User: The target is molybdopterin synthase from Actinomycetota, possibly just one domain of it: MCVRAEAAVRPGTSRLTRPTLGRNCSRRCPRTCEVSDHSARSGLAPARPRGTNRYHRLVFSEQTTDHWFAVTEEPLSVGAVYDWAVRSDCGAVVVFSGTVRDHAEEAGELRTGVTHLEYEAYDEEVVPRFRAIADETRARWAGLGRIALIHRVGRLALGESSVLVVVSAPHRPEAFAAARFAIDALKAAAPIWKREEWAGGSAWGTGATEVVEPSHVRSSDEAGV

The starting design is an 84-residue minibinder: MEETVSVDQLAEKVRQKTGDEELTRRFRRRLVREVGSEDATVRLKRMRFSRRGYLLIAARFEGFLLYFRADPASRTVLVKSAED

Computed backbone of the complex, before any changes:
């Protein structure tokens, strides 16, 4: 029977697509700008916003002509950071973007079905660590142009960029080497942690499991521990 | 302004902040692994809860910064270290 093939299910399709018009509406719901029925008691200090999310978007940023370090809840713009990094005396720009994948490996196991990642950071410690990484990068490769180290925190969907490392340099060898060093150092030393989410909920949010598996492999008596 | 604390003193601060004996034992074990001795001291730079309820700890040890994230909900402890 023709189930209408409504059975043509779109499994990956987010049903969240709430068309504003129950039908395939291509129009984003443009809010009319009718505001505002505010009583205009303009003499009063702004009232504390009501209904405002009590969480701030945490943005820690330090940007100069030569570096851009940030941790932010906002989506990352590869193009903006690339454009910032371009210099007339640099013939190379390397961009690394870490993106959210639909699988993860943890403790030797492959886990699939990841739908989101959540990143949390020790926010006020991130920019100082990024500065230290950039300083070491410049010590290892002379003549680099600009360096950006930017990490997003909060909840990210598949395909979103969680981290940008962008390096400009006179030539491609140092641009590639510096970018690779910087992302590796960032992952090793910056106080940023991730938690994977799967269909099924919070049980997966502990992807930071304590890894004590060495105990099942390396007995102290075996290796002369 | 950084307080010098022993492994046990820092673990006791974790117990006081979380009320969780098992998380505290796991934190202490991880701290000992990082510093190599139950008798070591560290300089506590900062300890606070994140908005999502993780306990975040930054400490200095012998030219390194140690950053811990202790999660009371899952009782996991993560660490990252960096040269200071």
């Amino acid at each position: 029977m023709c189930v209408r093939a409504e059975a043509a299910v779109r499994p990956g399709t987010s049903r969240l697509t709430r068309p504003t018009l129950g039908r395939n509406c291509s129009r984003r719901c443009p809010r009319t700008c009718e505001v505002s029925d505010h009583s205009a008691r303009s003499g009063l200090a702004p009232a504390r916003p009501r209904g405002t999310n009590r969480y701030h978007r945490l943005v820690f940023s330090e940007q100069t002509t030569d570096h851009w370090f940030a941790v932010t809840e906002e989506p990352l713009s590869v193009g903006a950071v690339y454009d910032w990094a371009v210099r007339s005396d640099c013939g190379a720009v390397v961009v690394f973007s870490g993106t959210v994948r639909d699988h993860a490996e943890e403790a030797g196991e492959l886990r699939t079905g990841v739908t989101h990642l959540e990143y949390e950071a020790y926010d006020e410690e991130v920019v100082p660590r990024f500065r230290a990484i950039a300083d070491e990068t410049r010590a290892r490769w002379a003549g680099l142009g600009r360096i950006a180290l930017i990490h997003r925190v909060g909840r990210l969907a598949l395909g979103e960029s969680s981290v940008l490392v962008v390096v400009s340099a006179p030539h491609r060898p140092e641009a590639f080497a510096a970018a690779r060093f910087a992302i590796d150092a960032l992952k090793a030393a910056a106080p940023i942690w991730k938690r994977e989410e799967w269909a099924g909920g919070s049980a997966w949010g502990t992807g930071a499991t304590e890894v004590v598996e060495p105990s099942h492999v390396r007995s102290s008596d075996e290796a002369g521990v | 302004m950084e307080e010098t604390v022993s492994v046990d003193q820092l673990a006791e601060k974790v117990r006081q902040k979380t009320g969780d004996e098992e998380l505290t034992r796991r934190f202490r074990r991880r701290l000992v692994r990082e510093v190599g001795s139950e008798d070591a001291t560290v300089r506590l730079k900062r300890m606070r809860f994140s908005r999502r309820g993780y306990l975040l700890i930054a400490a200095r040890f012998e030219g390194f910064l140690l950053y811990f994230r202790a999660d009371p909900a899952s009782r996991t402890v993560l660490v990252k270290s960096a040269e200071d």

Where does it sit?

Expert: Its sheet faces the target's acidic stretch from Glu118 to Glu125, which includes Tyr122, and a neighboring patch around Pro191 and Trp193. All structures and outcomes here are computed, and none comes from an assay.

User: Call the best design so far the template. Sort the replacement Leu78Arg by prediction: stronger binder, weaker binder, or no change.

Expert: No change. On the binder's fifth strand, leucine and arginine both rest against the target's Trp193, so arginine's long stem probably substitutes adequately. The template stays.

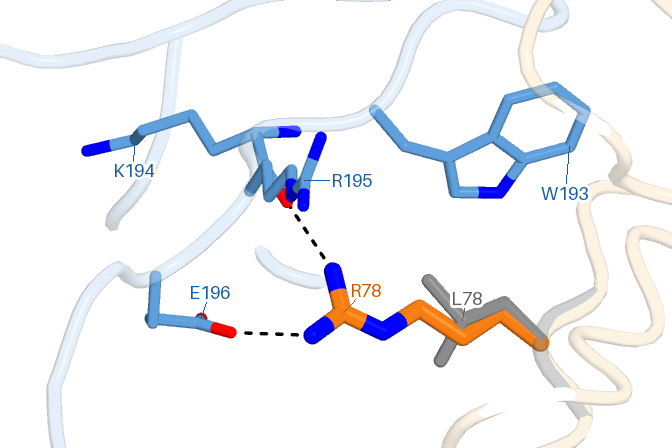
Leu78Arg near the target's Trp193, with the old side chain gray, the new one orange and target residues blue. Throughout, dashed lines are the polar contacts of just the one model drawn; the text counts only contacts that most of the models share.

User: After Lys80Leu, is the binder predicted to bind more or less avidly?

Expert: Far less avidly. Lys80, on the same strand, hydrogen-bonds to the target backbone at Lys187, Ala190 and Ile192. Leucine's side chain cannot donate such bonds, which may be why no reliable placement emerges for this design.

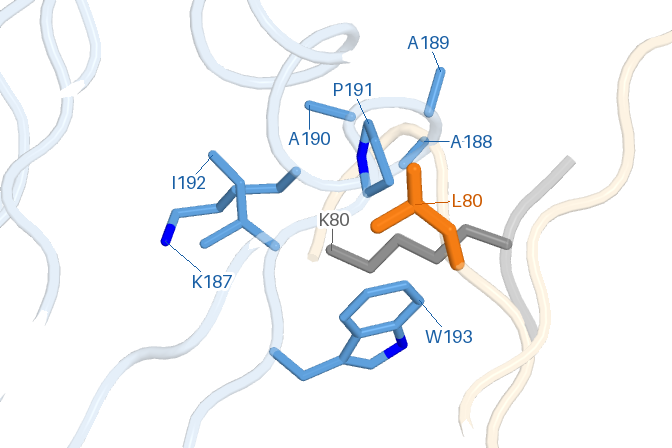
Lys80Leu beside target residues Lys187 to Trp193.

User: Would it be expected to bind better or worse after Arg29Glu, Ser50Ala and Arg69Gln?

Expert: Neither; it should be similar, so the template stands. Helical position 29 loses a marginal contact, and Ala50 on the second strand gives up a hydrogen bond to the target's Glu120. Gln69, on the fourth strand, keeps the target's Trp193 and adds Trp204. Losses and gains might cancel.

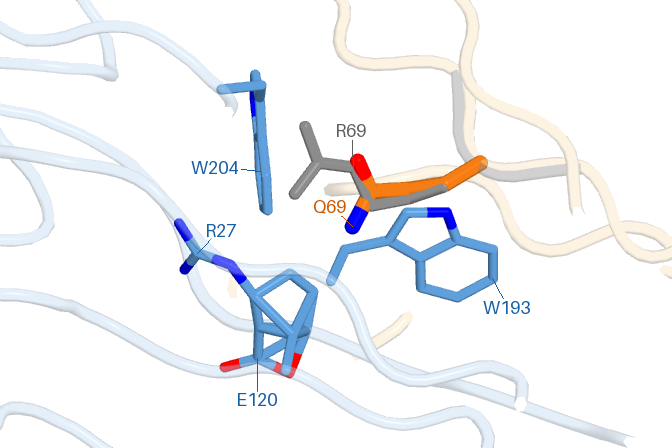
Arg69Gln with the target's Glu120, Trp193 and Trp204.

User: What's the predicted outcome of Arg33Lys, Arg46Met and Arg51Leu?

Expert: A large reduction in binding. Helical position 33 loses only glancing contacts. On the second strand, Met46 merely leans on the target's Glu124, where arginine formed a salt bridge and also engaged Tyr122. Loop residue 51 loses its salt bridge to the target's Glu73. Removing positive charge from an acidic site is a plausible cause, though no replacement is isolated.

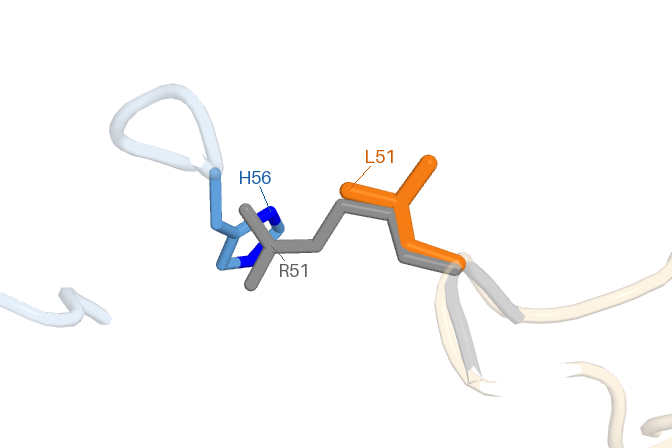
Arg51Leu near the target's His56.

User: Does Tyr54Arg show enhanced predicted affinity over the template?

Expert: Yes, enhanced, and it becomes the template. Tyrosine on the third strand simply lay against the target's Glu120. Arginine keeps that contact and forms salt bridges with Glu118 and Glu120, apparently outweighing repulsion from the target's nearby Arg195. The binder's Arg69 also pairs with Glu120 as the pose adjusts.

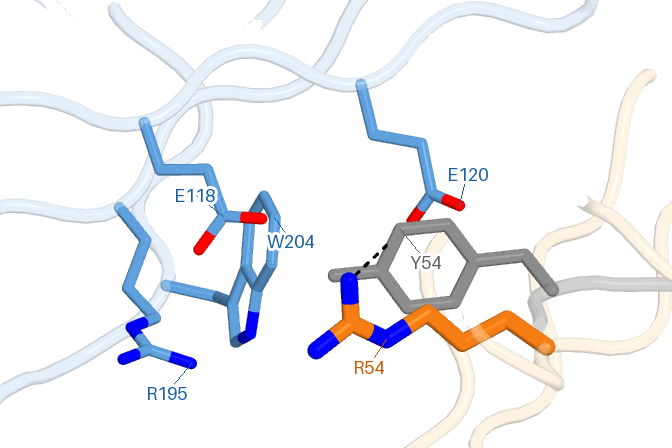
Tyr54Arg among the target's Glu118, Glu120, Arg195 and Trp204.

User: Does Tyr67Met cost us any predicted binding?

Expert: Yes, a great deal. From the fourth strand, Tyr67 spans the target's Tyr122, Glu125, Arg129, Pro191 and Trp193, hydrogen-bonding to Glu125. Methionine loses that bond and the contacts with Arg129 and Trp193, suggesting that a flexible, nonpolar chain serves this partly charged surface poorly.

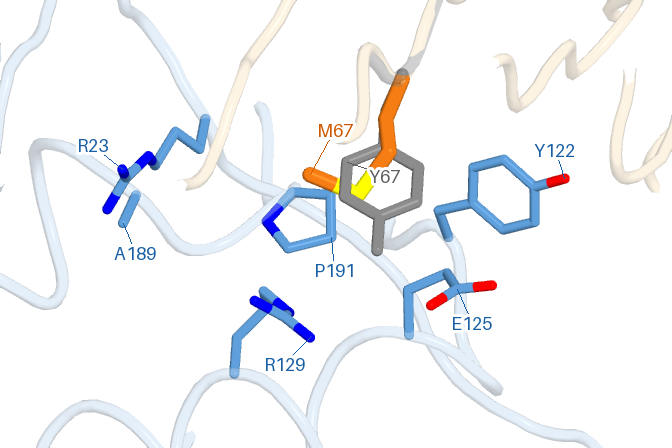
Tyr67Met with the target's Tyr122, Glu125, Arg129 and Pro191.

User: Is the design with Arg29Lys, Arg51Tyr and Leu65Phe modelled as stronger, weaker or unchanged?

Expert: Weaker. Position 29 has no lasting contact either way, and Phe65 on the fourth strand settles against the target's Arg129, which leucine grazed. But Tyr51 only brushes the target's Glu73, and the binder's Tyr67 loses its hydrogen bond. The missing Glu73 salt bridge is again a suspect, without being isolated.

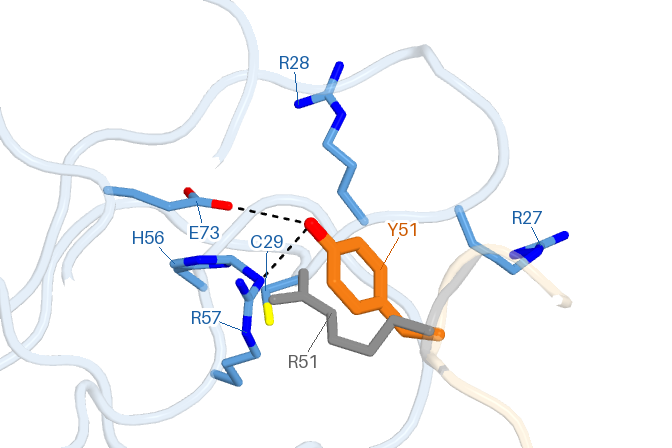
Arg51Tyr near the target's His56, Arg57 and Glu73.

User: After Glu22Lys, Tyr67Glu and Arg69Met, is predicted binding more or less avid?

Expert: More avid, and all three enter the template. Helical position 22 stays clear of the target. Glu67 loses the Trp193 contact and sits near the like-charged Glu125, but forms a salt bridge with the target's Arg129, which methionine there failed to engage. Met69 gives up the Glu120 salt bridge and lies against both Trp193 and Trp204. The binder's Arg52 trades Glu118 for salt bridges with Glu73, Glu120 and Asp123. No single replacement can take the credit.

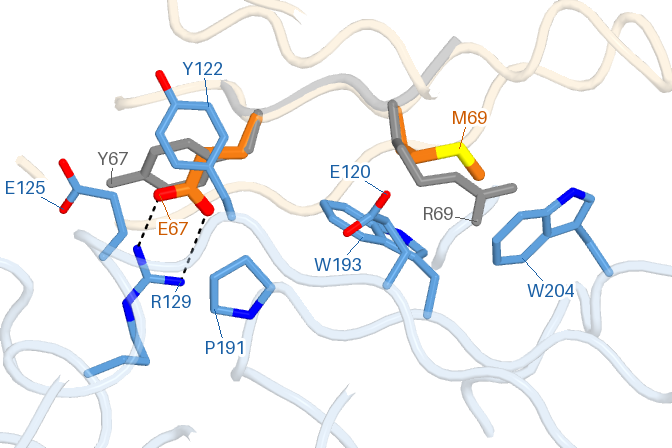
Tyr67Glu and Arg69Met with the target's Glu125, Arg129, Trp193 and Trp204.

User: Should we expect better or worse binding after Glu62Tyr?

Expert: Neither. This loop position makes no persistent target contact with either side chain, so the template is kept.

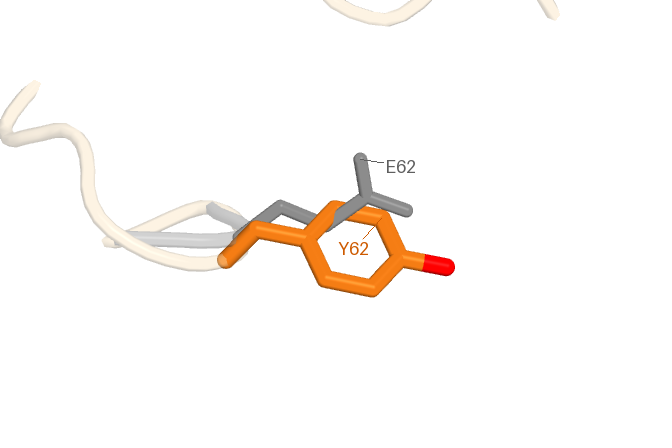
Glu62Tyr, with no target residue close enough to draw.

User: What's the computed outcome of Gly36Ser, Leu56Asp and Ser81Phe?

Expert: A steep drop in binding. Loop position 36 remains out of contact, while Phe81 on the fifth strand meets the target's Arg4, where serine had only faint contacts. Asp56, on the third strand, still touches the target's Tyr122, but puts negative charge in place of leucine's hydrocarbon beside an acidic stretch. That could be responsible, although the other replacements may contribute.

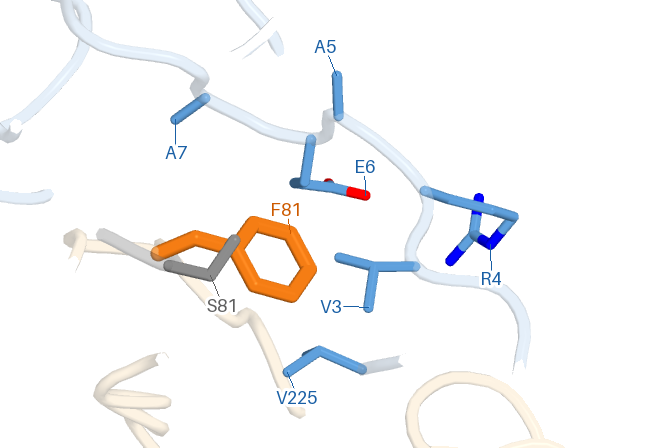
Ser81Phe near the target's Arg4 and Glu6.

User: Does Glu83Asp enhance predicted affinity?

Expert: No, it is comparable, and the template remains. Near the binder's end, glutamate skims the target's Pro19, Leu21 and Gly22, whereas aspartate lies against the like-charged Glu213. Neither arrangement seems to matter much.

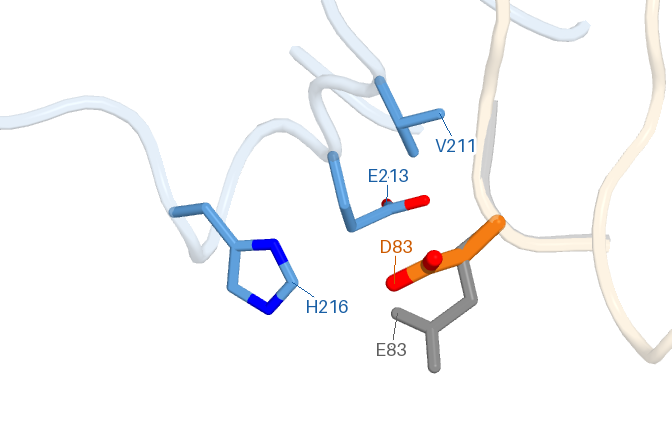
Glu83Asp near the target's Val211, Glu213 and His216.

User: Does Leu56Tyr cost anything in the predictions?

Expert: No cost; binding holds, with no new template. Tyrosine keeps the target's Tyr122 and adds Trp193, but the binder's Ala58 and Glu67 both lose Tyr122. The larger ring seems to redistribute packing without improving it.

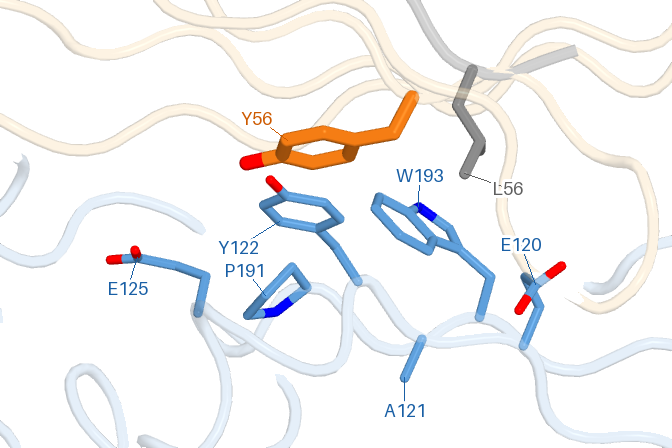
Leu56Tyr with the target's Tyr122 and Trp193.

User: Sort Ala58Ile by prediction: stronger, weaker or no change.

Expert: Weaker. Alanine on the third strand sits against the target's Tyr122, and isoleucine also reaches Glu125. However, the binder's Glu67 loses its packing on both, and Lys80 slips off Pro191. The branched side chain may crowd its neighbors away.

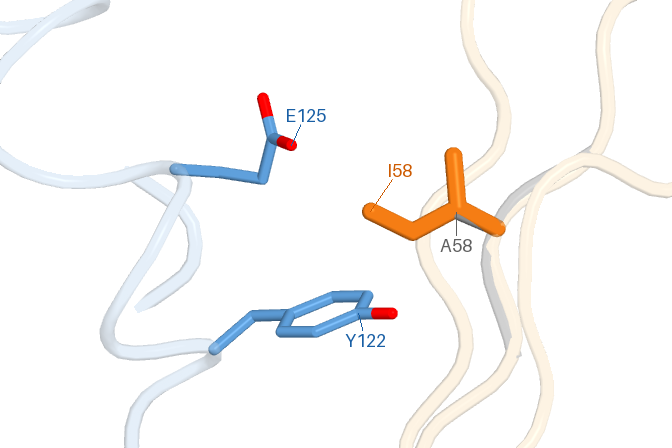
Ala58Ile beside the target's Tyr122 and Glu125.

User: After Glu67Trp, is the binder expected to bind more or less avidly?

Expert: More avidly, giving a new template. Tryptophan exchanges glutamate's salt bridge for packing on the target's Arg129, adds Trp193, and hydrogen-bonds to Glu125 where like charges had met. The binder's Arg46 and Arg48 also gain contacts with Tyr122. A broad ring with a hydrogen-bond donor appears to suit this mixed surface.

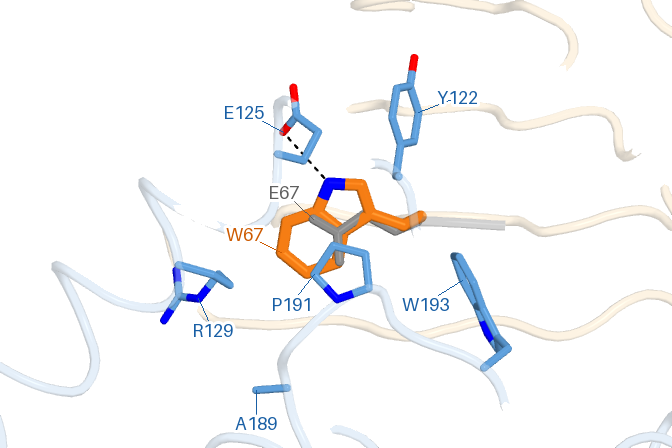
Glu67Trp among the target's Tyr122, Glu125, Arg129, Pro191 and Trp193.

User: Would predicted binding be better or worse after Arg30Asn?

Expert: Neither, so the template is unchanged. This helical arginine has only fleeting contact with the target's Arg218 and Asp221, and asparagine loses it at little apparent cost.

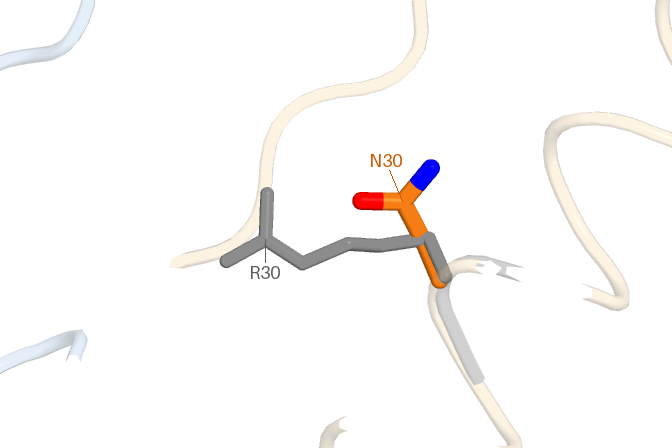
Arg30Asn, with no target residue within drawing range.

User: What's the modelled outcome of Lys80Trp?

Expert: Reduced binding. Tryptophan keeps the hydrogen bond to the target's Ile192 backbone and adds packing from Ala208 to Val211, but loses lysine's bonds to Lys187 and Ala190. As with leucine, nonpolar bulk seems a poor substitute for an amino group suited to backbone carbonyls.

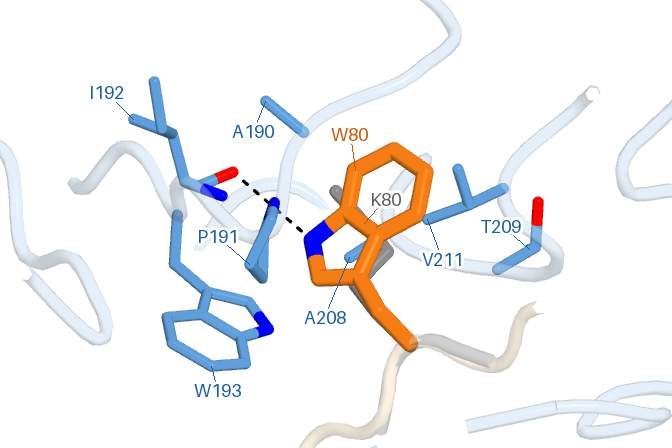
Lys80Trp near the target's Ala190 to Trp193, Thr209 and Val211.

User: Which design is best overall?

Expert: The one carrying Glu22Lys, Tyr54Arg, Tyr67Trp and Arg69Met, predicted to bind far better than the start: MEETVSVDQLAEKVRQKTGDEKLTRRFRRRLVREVGSEDATVRLKRMRFSRRGRLLIAARFEGFLLWFMADPASRTVLVKSAED

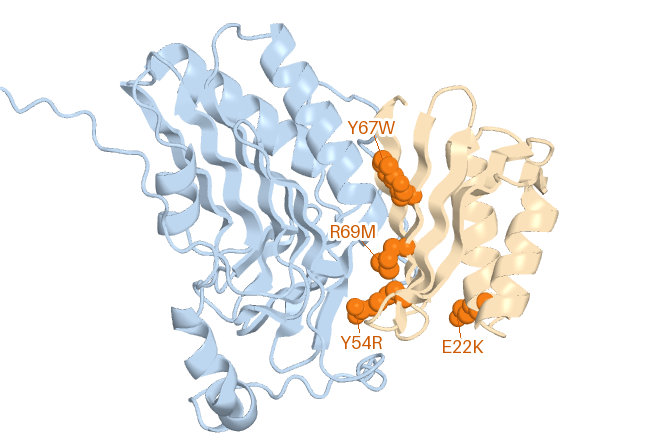
The final complex, with the target pale blue, the binder pale orange and the changed side chains as orange spheres.

User: What does this target want from a binder?

Expert: The predictions favor positive charge facing its acidic residues. Arginine at binder position 54, pairing with Glu118 and Glu120, has the most direct support. Lys45 and arginines 46, 48, 51 and 52 supply further salt bridges, though none is varied alone.

They also favor tryptophan at 67, covering the target's Tyr122, Arg129, Pro191 and Trp193 while hydrogen-bonding to Glu125, and lysine at 80 to grip the target backbone. Around these, they support a small residue at 58, leucine or tyrosine at 56, and side chains at 69 and 78 that can lie against Trp193 and Trp204.

They argue against methionine at 67, leucine or tryptophan at 80 and isoleucine at 58. More tentatively, they disfavor aspartate at 56 and removing the charge from 46 or 51.